Q: How can an antibody grip a site made mostly of loops, where acidic and basic side chains lie among tyrosines and exposed backbone? The target is cytidine deaminase from Halorubellus, possibly just one domain.

Target: MDDEELIEAARDVQSEAYVPYSEYRVGAALETADGEVYVGCNLENANYSNSLHAEEVAVAEALKDGHREFAVVAVSSGNRDAVTPCGMCRQTLAEFCDEDFRVLCDAGEDGIREHRLGDLLPETIGPETLGK

Starting Fv: VH: EVQLVESGGGLVQPGRSLRLSCAASGFTFSKYNMHWVRQVPGKGLEWVSGITVIENKTGYVKSVKGRFTISRDNAKNSLYLQMNSLRAEDTALYYCVKVNLDPPSPLLFDSWGQGTLVTVSS VL: DIQMTQSPSTLSASVGDRVTITCRASQSISDYLAWYQQKPGKAPKFLIYKASNLDRGTPSRFSGSGDGTEFSLTISSLQPDDFATYYCLEYYDLIRTFGQGTKVEIK

Predicted complex (target, then binder):
Amino acid sequence: MDDEELIEAARDVQSEAYVPYSEYRVGAALETADGEVYVGCNLENANYSNSLHAEEVAVAEALKDGHREFAVVAVSSGNRDAVTPCGMCRQTLAEFCDEDFRVLCDAGEDGIREHRLGDLLPETIGPETLGK
Amino acid sequence: EVQLVESGGGLVQPGRSLRLSCAASGFTFSKYNMHWVRQVPGKGLEWVSGITVIENKTGYVKSVKGRFTISRDNAKNSLYLQMNSLRAEDTALYYCVKVNLDPPSPLLFDSWGQGTLVTVSS
Amino acid sequence: DIQMTQSPSTLSASVGDRVTITCRASQSISDYLAWYQQKPGKAPKFLIYKASNLDRGTPSRFSGSGDGTEFSLTISSLQPDDFATYYCLEYYDLIRTFGQGTKVEIK
Repeated sequence: MDDEELIEAARDVQSEAYVPYSEYRVGAALETADGEVYVGCNLENANYSNSLHAEEVAVAEALKDGHREFAVVAVSSGNRDAVTPCGMCRQTLAEFCDEDFRVLCDAGEDGIREHRLGDLLPETIGPETLGK
Repeated sequence: EVQLVESGGGLVQPGRSLRLSCAASGFTFSKYNMHWVRQVPGKGLEWVSGITVIENKTGYVKSVKGRFTISRDNAKNSLYLQMNSLRAEDTALYYCVKVNLDPPSPLLFDSWGQGTLVTVSS
Repeated sequence: DIQMTQSPSTLSASVGDRVTITCRASQSISDYLAWYQQKPGKAPKFLIYKASNLDRGTPSRFSGSGDGTEFSLTISSLQPDDFATYYCLEYYDLIRTFGQGTKVEIK
């Protein structure tokens, strides 16, 4: 699936998000190393908004089908503001993906903003947590 | 019974500031997203701003972004709109509105105040 | 921001007429579109949520349709109580956008 198709998949799934508290829909489309695509959208509850993030839902769907190697993730919010994965999602991706893993962020009319996972997770030697 | 009472409107000169308040009662204010909607008398509705219960995230219509600031004080059951650098086109009746959480129609405006009039004129 | 284009701006009609009002969104909003009715001196009242579902108490002569970018509100047989201004509202995310409004007037 090319990058634009993957962004479209992320856009499509965000309409199913359950976000009554943040009113901020996010969709993610994750491509596995063998070319399968899994999608996820955010799911909130009253005590912890964003308790399940779109990226993590997409990873969980892929894991359920036995995938462990991933090529790229696309992320899109409802206002196409080039949102990047949050710090927790970056850590989750890092469990399966190396620093060269591609992260595609929907910037709407400004196109696709691409990052490498390593650039979103500044490497710090020690116990420090990654900032968002 | 849900009640939303706006105050703080009035006549001001262009370039000046006003702060609108909305006193809420009859529901657990801290659980609901709140918005401001305005209407020039005899004209259409325009969404102005919203604030969420989660991390107080905010949104603004493009024409007011950078000039207006929405805020809430859950301890006082109050919503605010700080309006700086007012322009003639900001003249309108400003409504405080509550967002529904209940099925089957969550995320819609289910309660409106009576509005407070802001007139921006030299 | 999403742009909403509502038409017509004014509609003259008689009691019993079938009227249709349209809204177009600048990008897909799925079915997150509501229709509001406003009478002079009153706060707006929503009639339809999720493009096609009538709110409790909305007369059955009202219907909504559409998905994605194209939406319509139809009143099958206009009644005296229906002379009002109608607005579509997209509510896909926190930022909302009303259509410009359609004033339905007696012909």

A: It has to cover the rings while finding partners for the polar groups it buries. Initially, VH Asn33 and VL Arg96 engage target Glu23, VH loops surround target Tyr21, and VL Tyr32 and Tyr92 lie against target Ser15 and Arg25. Numbering is sequential along each chain. All structures and outcomes here come from computation, not measurement. The starting Fv is the reference until a candidate beats it.

Q: Should VH Leu101 to Arg and VL Arg96 to Tyr go into affinity maturation?

A: No; they are predicted to undermine binding severely. VH Leu101 rests against target Tyr21, and VL Arg96 forms a salt bridge with target Glu23. The candidate has no reliable modelled placement, so its contacts are unknown. Losing the charge pair and putting a charge at a hydrophobic contact are both plausible causes.

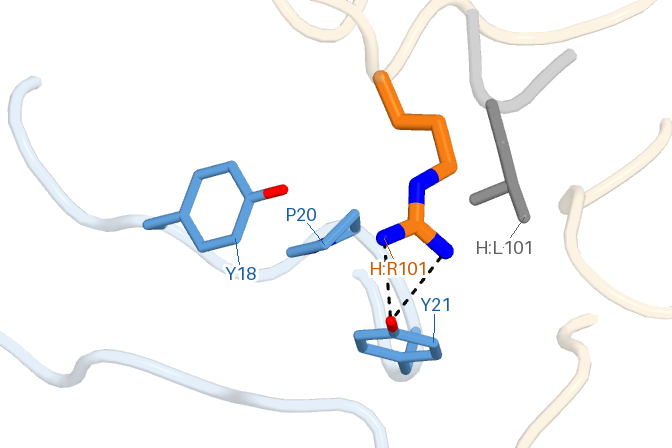
VH Leu101 to Arg near target Tyr18, Pro20 and Tyr21, with the old side chain gray, the new one orange and target residues blue. Here and below, any dashes link polar atoms that lie close in one sampled model; the discussion ignores those that don't recur across predictions.

Q: Is the antibody a worse binder after VH Thr52 to Val and VL Tyr91 to Asn?

A: No, it is predicted to bind better, and becomes the reference. Valine replaces threonine's hydroxyl with a methyl, keeping contact with target Ser22 and adding Glu23. VH His35 also gains a hydrogen bond to that glutamate. VL position 91 has no persistent target contact either way. A snugger fit around the glutamate may explain the gain, though neither mutation is tested alone.

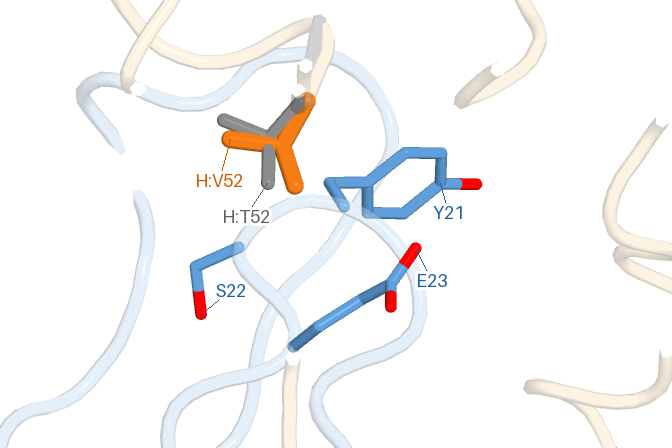
VH Thr52 to Val beside target Tyr21, Ser22 and Glu23.

Q: Would a candidate with VH Leu107 to Met and VL Asp93 to Asn beat the reference?

A: Most likely, yes, by prediction, and both mutations carry forward. The flexible methionine keeps leucine's contact with target Glu23 and also reaches Val19. VL Asn93 retains the hydrogen bond to target Arg25's backbone and adds bonds to the Gly78 backbone and Asn79. An amide can donate hydrogen bonds where a carboxylate cannot, which may suit this loop.

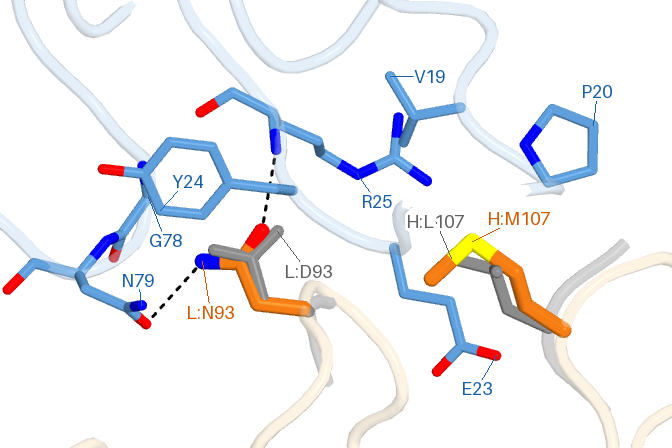
VL Asp93 to Asn and VH Leu107 to Met among target Val19, Glu23, Arg25, Gly78 and Asn79.

Q: What is the impact of VH Asn33 to Gly, VH Met107 to Tyr and VL Tyr32 to His?

A: Predicted binding strength decreases, so the reference stands. Glycine gives up asparagine's hydrogen bonds to target Glu23 and the backbone of Pro20 and Tyr21, and the VH His35 bond to Glu23 disappears too. VH Tyr107 finds backbone partners at target Ala17 and Val19, while VL His32 preserves tyrosine's hydrogen bonds. The lost bonds around the glutamate probably outweigh the additions.

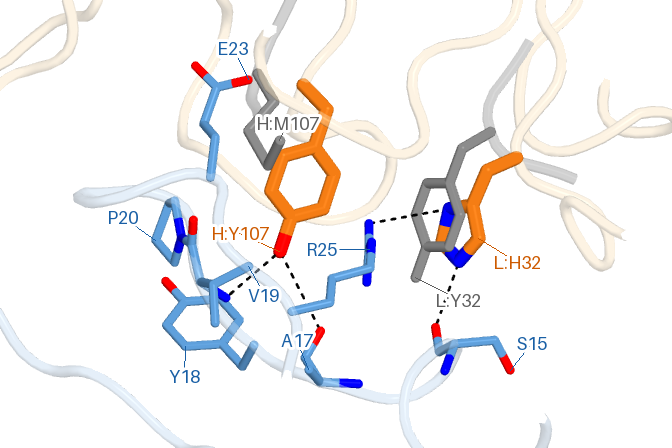
VH Met107 to Tyr and VL Tyr32 to His near target Ser15, Ala17, Val19 and Arg25.

Q: Do VH Asn56 to Asp, VH Asn100 to Ser and VL Tyr32 to Leu improve binding, or are they a liability?

A: They improve predicted binding, making this the new reference. The contacts do not readily explain why. Neither VH position touches the target consistently, before or after. VL Leu32 only grazes target Ser15 and Arg25, surrendering tyrosine's hydrogen bonds, and VL Asn93 loses its bonds to target Arg25 and Asn79. VH Asp102 does gain contact with target Tyr18.

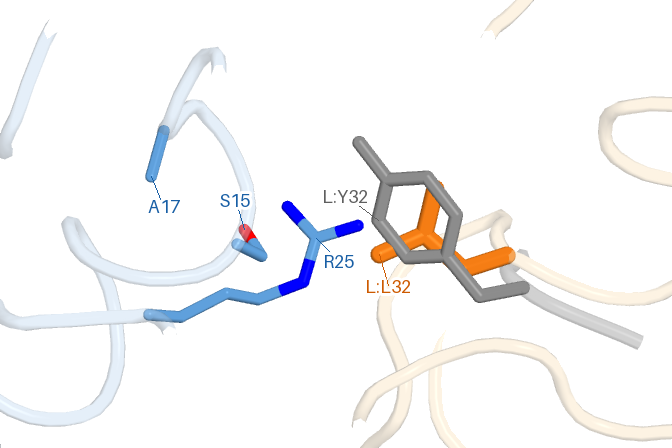
VL Tyr32 to Leu beside target Ser15, Ala17 and Arg25.

Q: In which direction do VH Lys57 to Thr and VL Tyr92 to Val push binding?

A: Downward, in the prediction, so neither is kept. VL Tyr92 hydrogen-bonds to target Gln14 and lies against Gln14, Ser15 and Arg25. The shorter valine keeps the backbone bond to Arg25 but otherwise meets only Gly78. VH position 57 makes no steady contact with either residue. Losing the ring's coverage may contribute.

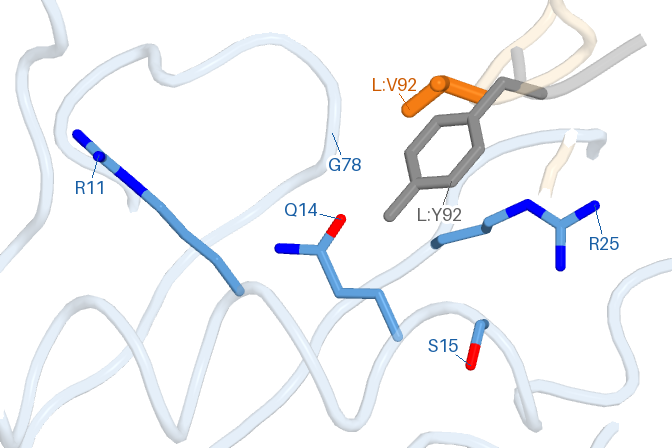
VL Tyr92 to Val near target Gln14, Ser15, Arg25 and Gly78.

Q: Are VL Ser30 to Gly, Tyr92 to Phe and Asn93 to Ser worth including in affinity maturation?

A: They are optional; predicted binding is essentially unaffected, and the reference stays. Phenylalanine loses the hydrogen bond to target Gln14 but covers the same residues, plus Gly78. VL Ser93 drops asparagine's bond to that glycine's backbone, and position 30 still just brushes target Ser15. This suggests the ring matters more than its hydroxyl.

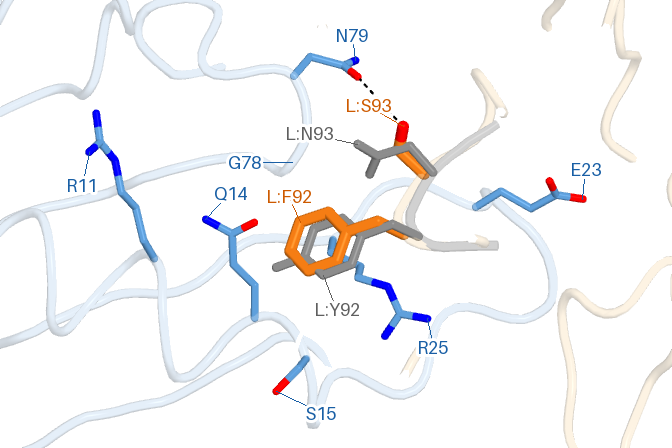
VL Tyr92 to Phe and Asn93 to Ser near target Gln14, Ser15, Arg25 and Gly78.

Q: Does the antibody bind worse than the reference after VH Val53 to Ile and VL Asn93 to Thr?

A: Yes, it is expected to bind worse, and both are dropped. VH Val53 touches target Tyr21 and Tyr48, whereas the larger isoleucine keeps only Tyr21. VL Thr93 sits against target Gly78 and Asn79 without asparagine's hydrogen bond. The serine candidate loses that bond and stays level, so poorer fit of either new side chain seems a likelier cause.

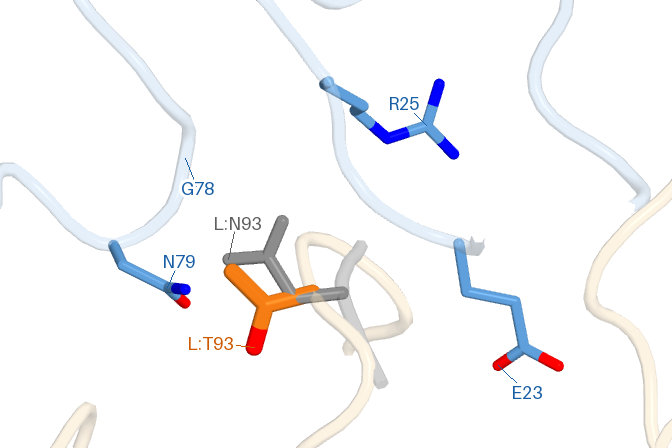
VL Asn93 to Thr beside target Arg25, Gly78 and Asn79.

Q: If built, would VH Leu101 to Lys, VH Asp102 to Val and VL Tyr92 to Trp outdo the reference?

A: Probably not; the candidate is predicted to fall short and is set aside. Lysine hydrogen-bonds to target Tyr21 but loses leucine's contact with Pro20. Valine touches target Tyr18, as aspartate does. Tryptophan loses the bond to target Gln14 and the packing against Arg25. Both candidates with a positive charge at VH 101 fare badly, hinting that this spot prefers a hydrophobe, although other mutations accompany each.

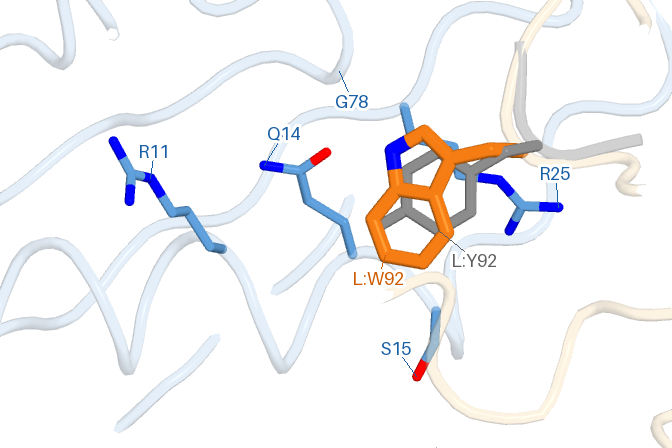
VL Tyr92 to Trp near target Gln14, Ser15 and Arg25.

Q: How do VL Ser30 to Ile and Tyr92 to Val affect binding strength?

A: Computed binding is about the same, leaving the reference in place. Valine again gives up the ring's contacts with target Gln14 and Ser15. Isoleucine, however, lies against target Asp12, Gln14 and Ser15, where serine hardly reaches. It may make up for the missing ring by covering the same stretch of helix.

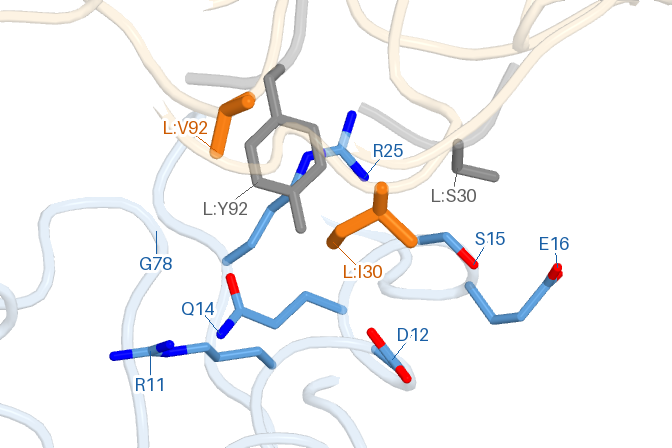
VL Tyr92 to Val and Ser30 to Ile near target Asp12, Gln14, Ser15 and Arg25.

Q: Are VH Asn33 to Ser, VL Gln27 to Lys and VL Asn91 to Leu a help or a liability?

A: They are a large predicted liability, and none is kept. Serine still bonds to target Glu23 but loses asparagine's bonds to the Pro20 and Tyr21 backbone. VL Lys27 puts a positive charge near target Arg80, which glutamine only grazes. VL Leu91 gains a backbone bond to target Arg25. Lost backbone recognition and charge repulsion could both be responsible.

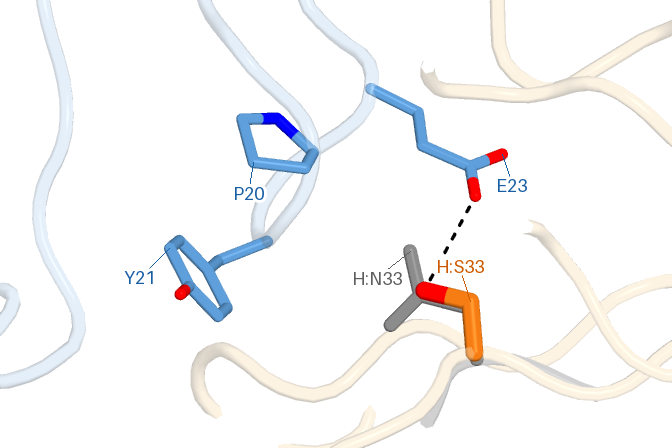
VH Asn33 to Ser beside target Pro20, Tyr21 and Glu23.

Q: Which way do VL Ser30 to Ile and Leu54 to Ser move binding?

A: Nowhere; predicted binding stays put, as does the reference. Isoleucine again covers target Asp12, Gln14 and Ser15, while position 54 has no lasting contact either way. VL Tyr92 loses its contact with Ser15, and VH contacts with target Tyr18 and Pro20 slip. With the ring present, isoleucine may be largely redundant.

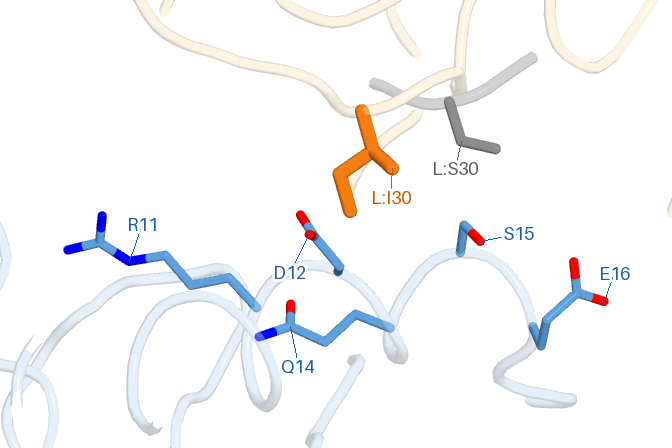
VL Ser30 to Ile against target Asp12, Gln14 and Ser15.

Q: Should affinity maturation take up VH Asn33 to Val and VL Tyr92 to Asn?

A: No; the pair is predicted to weaken binding. Valine touches target Tyr21 and Glu23, but its side chain cannot make asparagine's hydrogen bonds. VL Asn92 bonds to the target Gly78 backbone while leaving Gln14 and Ser15 behind. Either change could account for the decline.

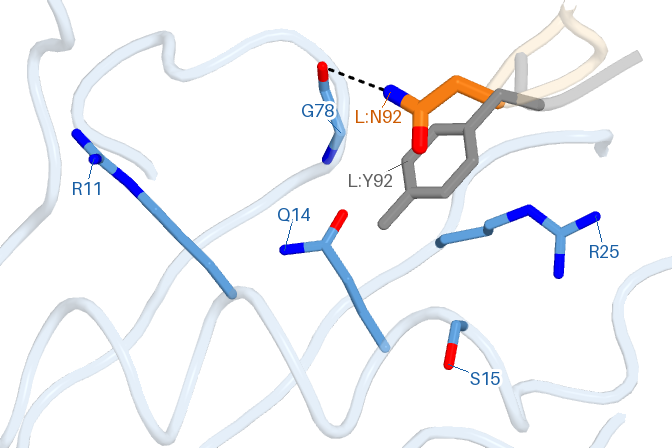
VL Tyr92 to Asn near target Gln14, Ser15, Arg25 and Gly78.

Q: Is binding worse after VH Asp102 to Met and VL Tyr92 to Gln?

A: Yes, the prediction is worse than for the reference. Methionine loses aspartate's contact with target Tyr18, and glutamine retains only the backbone bond to target Arg25. Again the helix is left without a substitute for the ring, which probably contributes.

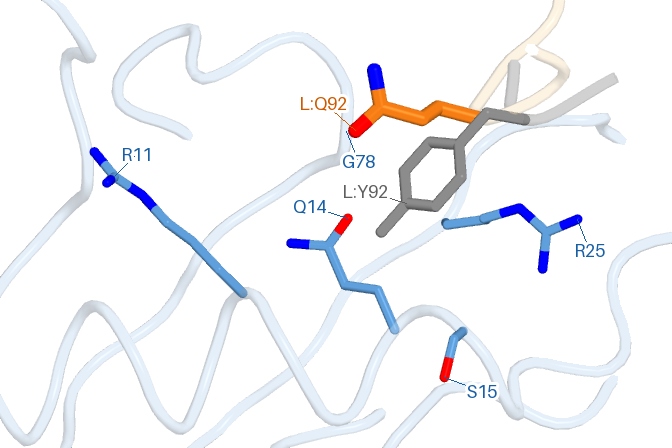
VL Tyr92 to Gln near target Gln14, Ser15 and Arg25.

Q: Which design comes out best overall?

A: The one combining VH Val52, Asp56, Ser100 and Met107 with VL Leu32, Asn91 and Asn93. It is predicted to bind far better than the start, with moderate confidence in the modelled interface.

Final Fv: VH: EVQLVESGGGLVQPGRSLRLSCAASGFTFSKYNMHWVRQVPGKGLEWVSGIVVIEDKTGYVKSVKGRFTISRDNAKNSLYLQMNSLRAEDTALYYCVKVSLDPPSPMLFDSWGQGTLVTVSS VL: DIQMTQSPSTLSASVGDRVTITCRASQSISDLLAWYQQKPGKAPKFLIYKASNLDRGTPSRFSGSGDGTEFSLTISSLQPDDFATYYCLENYNLIRTFGQGTKVEIK

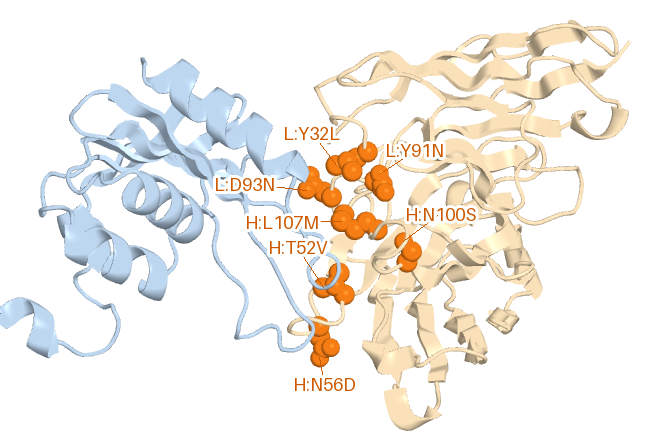
The final complex, with the target pale blue, the binder pale orange and side chains that differ from the start as orange spheres.

Q: What does this target want from a binder?

A: The predictions favor surrounding target Glu23 with hydrogen bonds from VH Asn33, VH His35 and the VL Leu94 backbone, plus a salt bridge from VL Arg96. The amide at VH 33 also holds the neighboring target backbone. Hydrophobic side chains at VH 52, 53, 54, 101, 106 and 107 cover the target's Pro20 to Glu23 loop and Tyr48. Target Gln14 and Ser15 suit tyrosine or phenylalanine at VL 92, or possibly isoleucine at VL 30 instead, and target Gly78 suits a neutral asparagine at VL 93.

Since the mutations come in groups, the cautions are inferences: avoid replacing VH Asn33 or VL Arg96, placing positive charge at VH 101 or near target Arg80, and shrinking VL 92 with nothing else to cover the helix.